How does a small protein hold on to a surface where greasy side chains lie right beside charged ones? The site here, on a bacterial cyclic nucleotide-binding domain-containing protein, is mostly helical and mixes leucines and alanines with arginines and glutamates. Covering nonpolar groups generally pays, while burying an unpaired charge generally costs.

The target's sequence: MRQNTYGSKTEPPTKGMKMAKKSNHHLQYAEFAFAASANPQELETLCRLTTRIDVKKGSILMHQGAFGNEVLLLVHGQLVIEKDGKLIASIAPGAVVGERAVILNEPRDATVRAAFDATILAMSRSEFNTLLAECPSIARNILEEALTRA

The starting minibinder: DARDELERELEEFIEAFRELLRHFMEDDFEIFIQFVKELLKFRRNLDRRNEEDVEEFEREFRRLTRRFWRELGRSRRRRRRRRR

Structure prediction before any mutation:
């Protein structure tokens, strides 16, 4: 009897890559649109709530039709959005991906794929909700982006 | 044409709403998230339906925004009176 693994539970990537202690590596995220106007405390909270993951060109990060609880922030590389086999959009660093499905509690409406090697910050639904509650500038930027599509 | 005007009104509302988002971030989190959810659903439904539904969409839009303002106002008044 097979277990219900509906909507891939992506295996955790190499979380151990976060080795630096006492570095101000959180400040490197200040330049991205999702972190506009964020103070250093918000940036540190962002780092605590997210997992930095490097992915290879071609990797599928989200499957259309699958349920998933992750929200991604792109910090390096490029992603593409595919729906019904068609390329719909490309995503540049500074963007948030997957937030609508998590906010609406609906299946992914598109596939997200790495067009090149990329680096993302991943967070679960629980971590995303904590980010929104504790980081007002970051939360505003993310909600504004969720609303700006035409 | 009426549909284009409603879509323009929605875009104008969303633009103004972004300014409000800059100020919400303390205790109103769930109210704003719920409203963003409803607004995203409304826009999705508007994109799917034809022009026959424009008056119905306008009534729904006003009901949605009035409810949001009411909930936000109640929440802020309650917290100001009970501040801790």

All the structures are computed, and every gain or loss in binding is a prediction rather than a measurement. Residues numbered 99 and up belong to the target, and lower numbers to the binder. Each variant is built from the best design so far and compared with it.

We begin with Arg18Tyr + Leu39Phe. Arg18, on the binder's first helix, lies against Glu144 and Thr148, while Leu39, on the second, touches Leu147. The variant is a poorer predicted binder. Tyr18 hydrogen-bonds to the backbone of Glu144 and Phe39 still reaches Leu147, but Arg43 loses its hydrogen bond to the Leu147 backbone. The two rings may shift the helices.

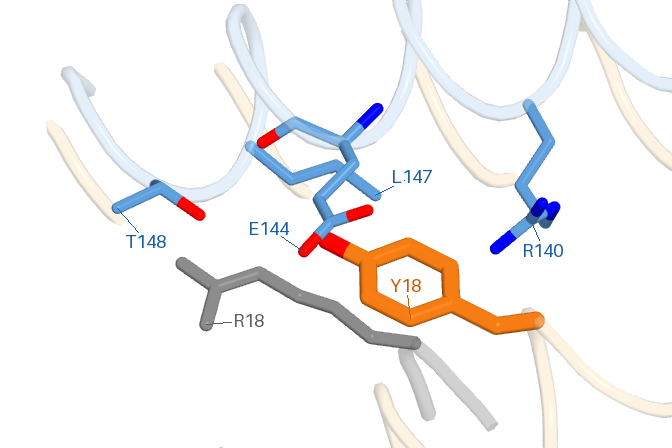
Arg18Tyr near Glu144 and Thr148, with the old side chain gray, the new one orange and target residues blue. Throughout, dashed lines are the polar contacts of just the one model drawn; only those that persist from model to model count as bonds in the text.

In Arg22Ser + Met25Trp + Arg43Trp, the original residues meet Arg140, Pro136 and the Leu147 backbone, respectively. The combination is predicted to weaken binding greatly. No reliable arrangement of the complex emerges, though trading two flexible side chains for bulky rings could be responsible.

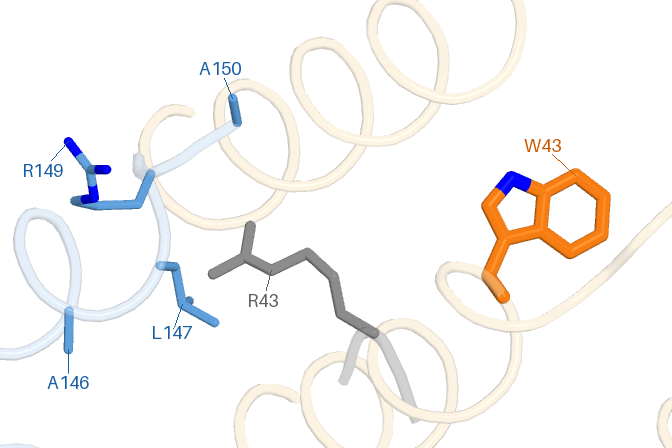
Arg43Trp beside Leu147 and Arg149, overlaid on the earlier design's pose.

Lys37Ser + Arg43Leu changes two second-helix residues, one resting on Leu104 and the other bonded to the Leu147 backbone. This is computed to be highly unfavorable, and the binder's placement becomes uncertain. Leucine cannot donate a side-chain hydrogen bond and serine offers little surface, so either could contribute.

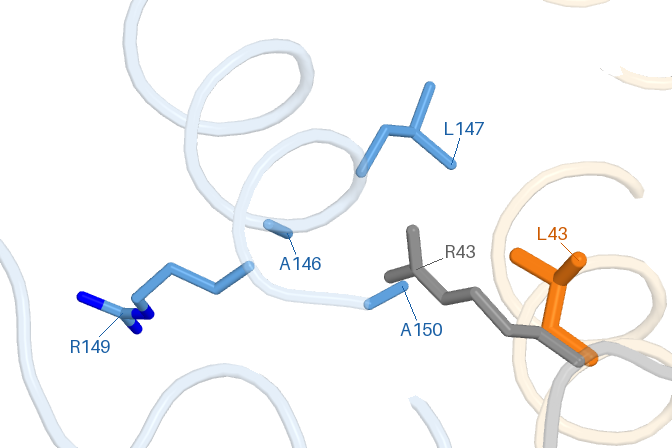
Arg43Leu with Ala146, Leu147 and Arg149.

Next comes Leu21Arg + Phe24Leu + Leu39Lys. Leu21 sits against Arg140 and Leu143, Phe24 in the loop has no lasting contact, and Leu39 meets Leu147. The variant is a far poorer predicted binder, with no trustworthy model of the interface. Positive charges beside Arg140 and the nonpolar Leu147 are plausible causes.

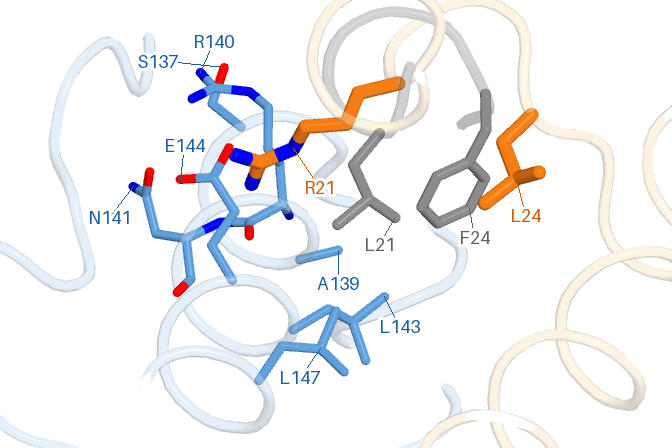
Leu21Arg and Phe24Leu near Arg140 and Leu143, superimposed on the earlier design's pose.

With Ile14Thr + Leu40Gln, we change a residue that grazes Leu147 and one that nestles against Arg100 and Leu147. The pair is predicted to destabilize the complex severely. The geometry is unresolved, but both replacements bring polar groups toward a leucine, which probably prefers hydrocarbon neighbors.

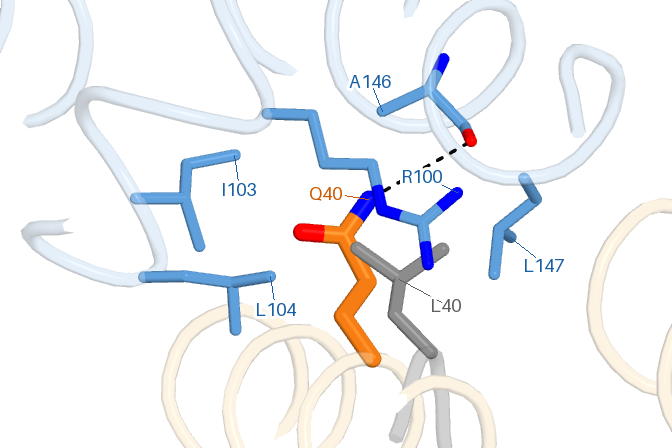
Leu40Gln among Arg100, Ile103 and Leu147.

Arg18Ile + Leu21Gly alters the first helix, where Arg18 touches Glu144 and Thr148, and Leu21 touches Arg140 and Leu143. These replacements are predicted to strengthen binding, and both carry forward. Ile18 lies on Glu144 and Leu147, and the Gly21 backbone hydrogen-bonds to Arg140. Elsewhere, Arg22 gains a salt bridge to Glu144, Phe29 reaches Pro136, and Phe32 meets Arg140. Removing the leucine may let Arg140 settle closer, although the two replacements cannot be credited separately.

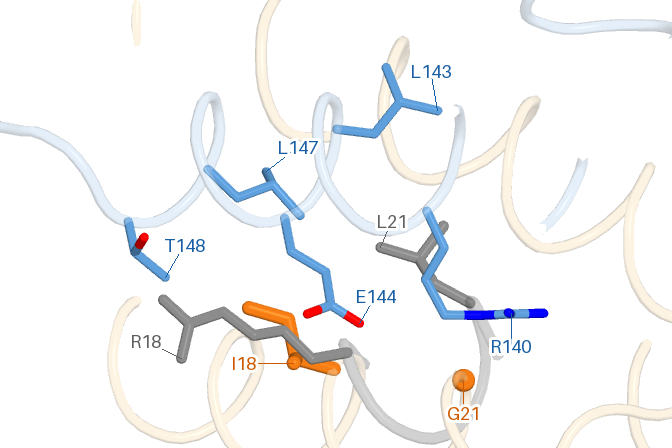
Arg18Ile and Leu21Gly facing Arg140, Glu144 and Leu147.

Now take Gly21Trp + Val36Tyr. Gly21 makes that backbone bond to Arg140, and Val36 contacts Leu143 and Leu147. The result is a much poorer predicted binder whose position cannot be pinned down. There may simply be too little room for these rings.

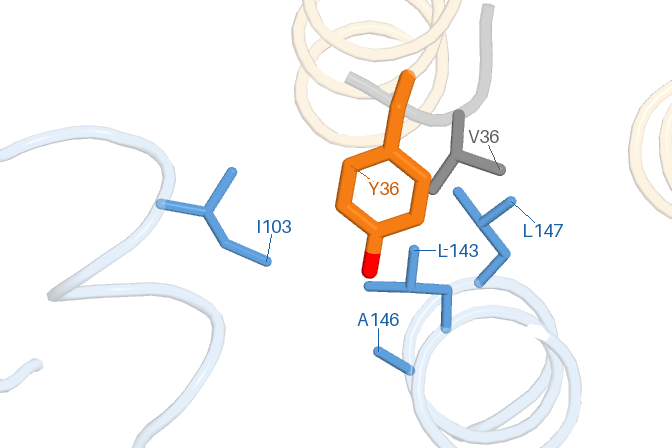
Val36Tyr next to Leu143 and Leu147.

Arg22Ile + Arg43Met replaces the arginines that bond to Glu144 and to the Leu147 backbone. The exchange is predicted to diminish binding. Ile22 touches Pro136 and Arg140, and Met43 touches Leu147 and Ala150, while the Gly21 hydrogen bond disappears and Phe29 moves from Pro136 and Ala139 to Leu132. The added nonpolar contact apparently cannot repay the lost polar bonds.

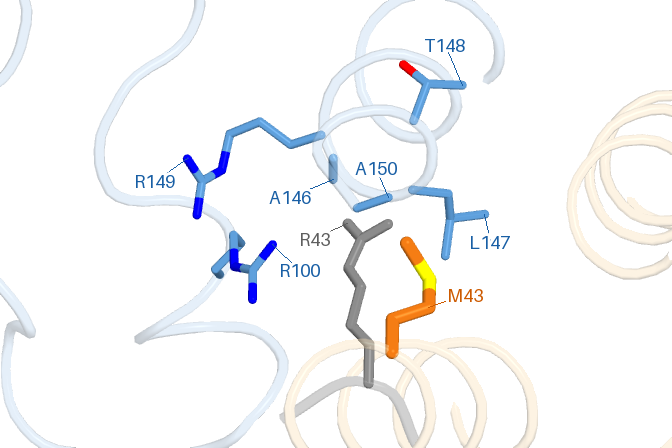
Arg43Met alongside Leu147 and Ala150.

In Arg22Lys + Leu40Trp, we change the partner of Glu144 and a leucine now seated among Ile103, Ala146 and Leu147. This is computed to be very unfavorable, and no dependable binding mode is found. Lysine preserves the charge, so an oversized tryptophan is the likelier suspect.

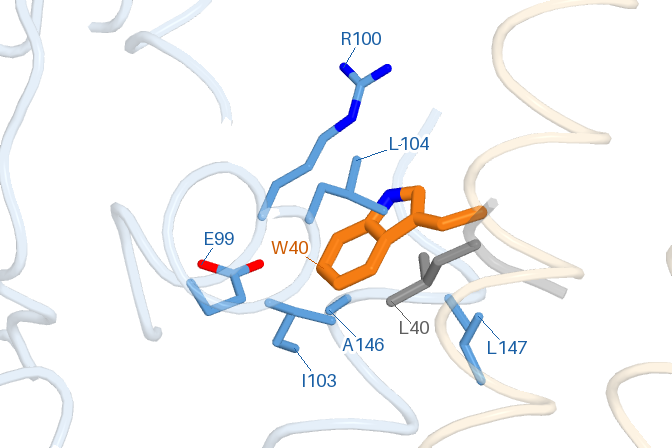
Leu40Trp surrounded by Ile103, Ala146 and Leu147.

Val36Tyr + Leu40Trp changes residues a helical turn apart, the valine on Leu143 and Leu147, the leucine on Ile103, Ala146 and Leu147. Together they are predicted to weaken binding sharply. The model again leaves the placement in doubt, consistent with crowding on this face of the helix.

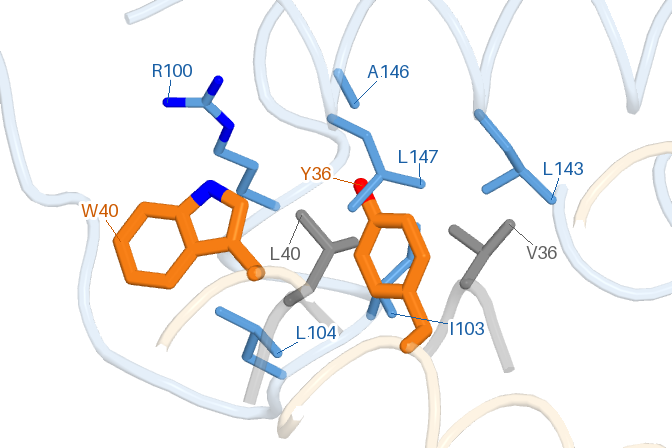
Val36Tyr and Leu40Trp opposite Ile103, Leu143 and Leu147.

Consider Ile18Leu + Phe29Pro. Ile18 contacts Glu144 and Leu147, and Phe29, early in the second helix, covers Pro136, Ala139 and Arg140. The variant is predicted to destabilize the complex. Leu18 keeps only Glu144, Pro29 makes no persistent contact, and the Gly21 hydrogen bond is gone. Reduced nonpolar coverage at both positions is a likely explanation.

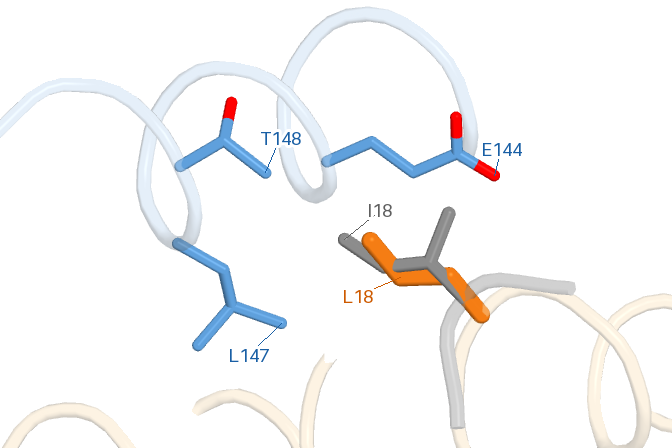
Ile18Leu near Glu144 and Leu147.

Gly21Asp + Arg22Asp + Phe29Lys involves the backbone bond to Arg140, the salt bridge to Glu144 and the ring over Pro136. It is predicted to diminish binding drastically, leaving no credible structure to inspect. Asp22 would likely repel Glu144, and Lys29 would bring a like charge toward Arg140.

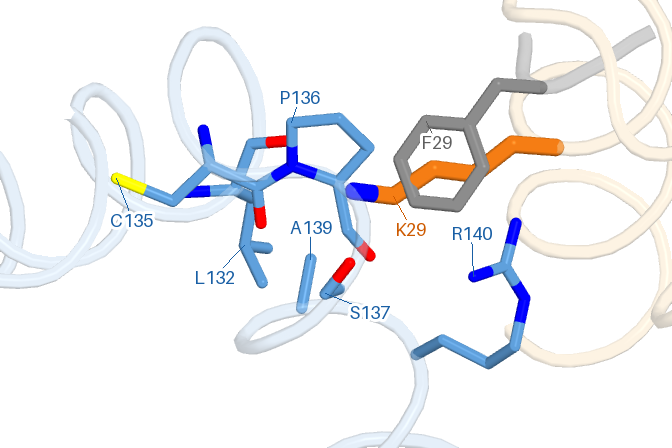
Phe29Lys near Pro136 and Arg140, placed on the earlier design's pose.

We turn to Phe17Val + Arg22Lys + Lys37Ile, whose original residues engage Leu147, Glu144 and Ile103, respectively. The set is computed to be unfavorable. Val17 loses hold of the target, Lys22 only brushes Arg140, and Ile37 stays on Ile103. Ile33 gains contact with Leu143 as Phe32 loses it. The missing ring and salt bridge seem the most probable costs.

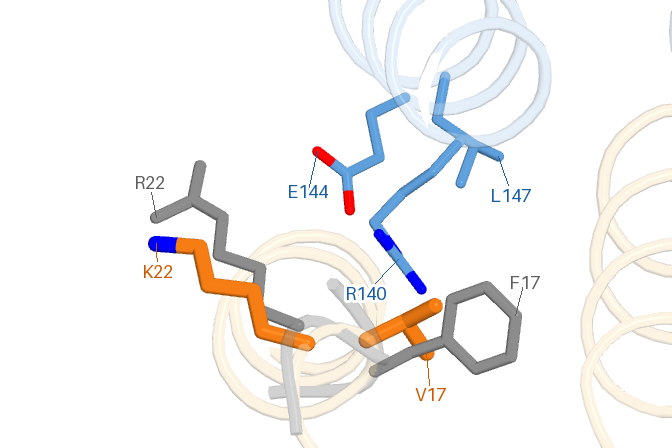
Phe17Val and Arg22Lys with Arg140, Glu144 and Leu147.

Arg43Lys + Arg48Lys replaces the hydrogen-bond donor to Leu147 and a residue at the fringe of Glu106. Predicted binding is about the same, and neither replacement is kept. Lys43 preserves the backbone bond, suggesting that either donor can serve, while Lys48 makes no regular contact. The Arg22 salt bridge also drops out, so it may not be indispensable.

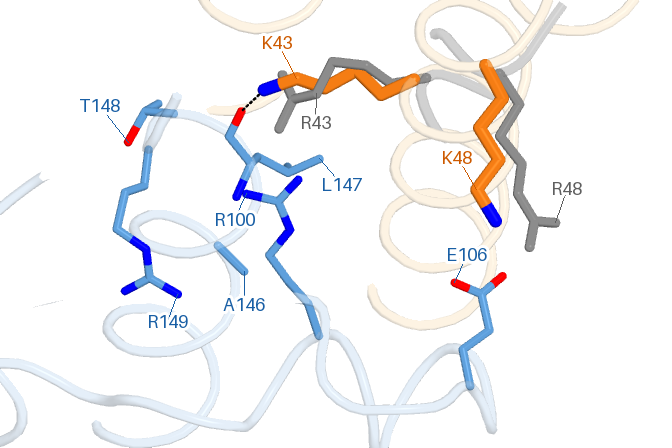
Arg43Lys and Arg48Lys near Glu106 and Leu147.

In Ile33Thr + Val36Ala + Arg78Asn, Ile33 only skims Leu132 and Leu143, Val36 lies on Leu143 and Leu147, and Arg78, on the third helix, has no sustained contact. The variant is a better predicted binder, and all three replacements stay. Thr33 and Ala36 both rest on Leu143, Asn78 remains uninvolved, and Leu39 leaves Leu147. Smaller side chains may seat the helix more comfortably, which would also fit the results with Tyr36.

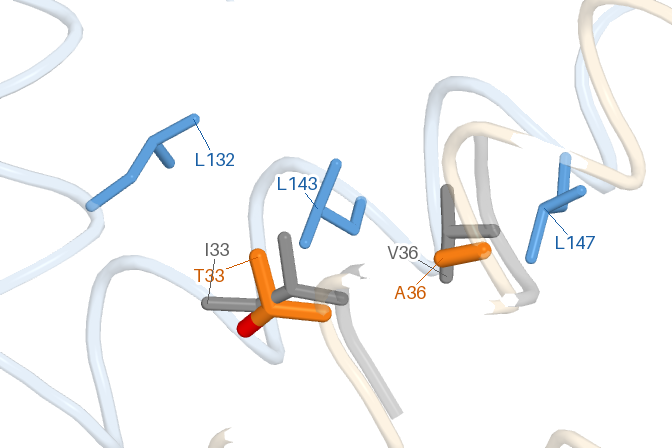
Ile33Thr and Val36Ala facing Leu132, Leu143 and Leu147.

Then there is Phe29Leu + Lys37Ile. Phe29 currently touches Leu132, Pro136 and Ala139, and Lys37 touches Ile103. The pair is predicted to boost binding and carries forward. Leu29 fits against Pro136 and Arg140, while Ile37 meets Leu143, which Phe32 releases. Ile37 appeared earlier in a poorer predicted binder, so its value may depend on its neighbors, or the gain may come from Leu29.

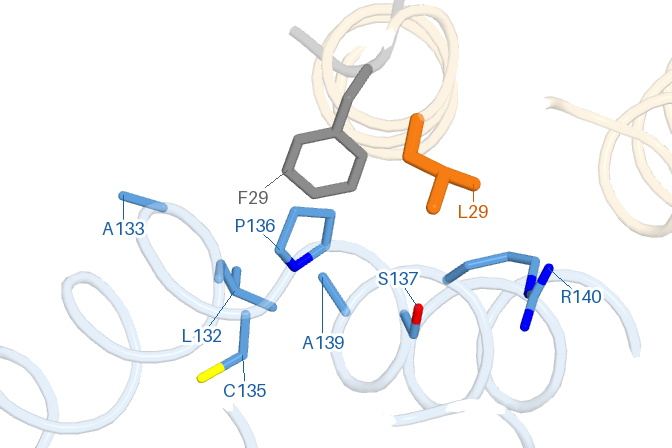
Phe29Leu beside Leu132, Pro136 and Arg140.

Glu30Arg + Arg49Leu changes a second-helix residue and a loop residue, neither in consistent contact with the target. Predicted binding is essentially unchanged, so the best design so far stands. Arg30 hydrogen-bonds to the Ala133 backbone, and Leu49 stays out of contact. A bond at the rim may gain little over bonding to water.

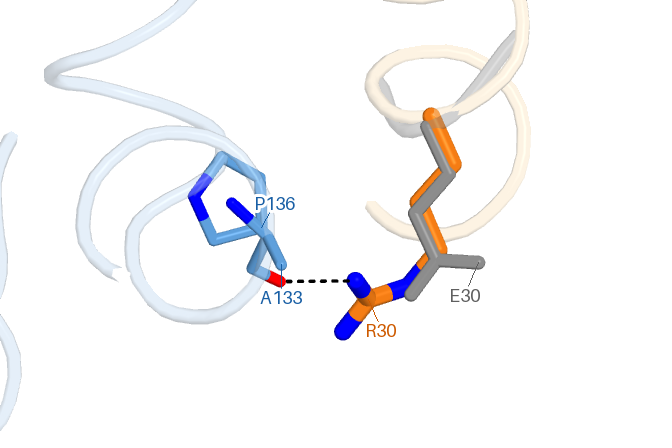
Glu30Arg near Ala133 and Pro136.

The best design overall therefore carries Arg18Ile + Leu21Gly + Phe29Leu + Ile33Thr + Val36Ala + Lys37Ile + Arg78Asn. It is a far better predicted binder than the starting design, and its interface is modelled with confidence.

Its sequence: DARDELERELEEFIEAFIELGRHFMEDDLEIFTQFAIELLKFRRNLDRRNEEDVEEFEREFRRLTRRFWRELGRSRRNRRRRRR

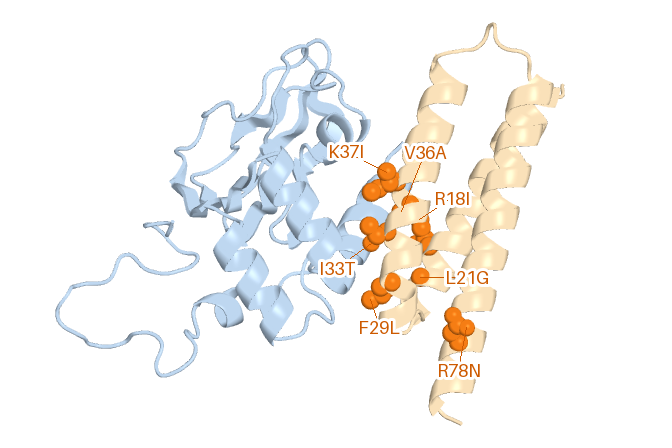
The final complex, with the target pale blue, the binder pale orange and side chains that differ from the start as orange spheres.

So what does this target want? The predictions favor nonpolar cover for Leu147 from the binder's Ile14, Phe17, Ile18 and Leu40, the last also reaching Ile103 and Ala146. Around Leu143, they favor compact residues at 33 and 36, accompanied by Ile37. Near Arg140, they favor glycine at 21 and a nonpolar residue such as leucine at 29, with Phe32 alongside. Polar anchors border this core: Arg22 pairs with Glu144, arginine or lysine at 43 bonds to the Leu147 backbone, and the untested Arg44 pairs with Glu106.

The predictions discourage large rings at 21, 36 and 40, polar replacements facing Leu147, charges at 21 and 29, and losing the donor at 43. Because every variant combines replacements, these preferences are inferences, but they point toward a close, uncrowded nonpolar fit with polar bonds at its edges.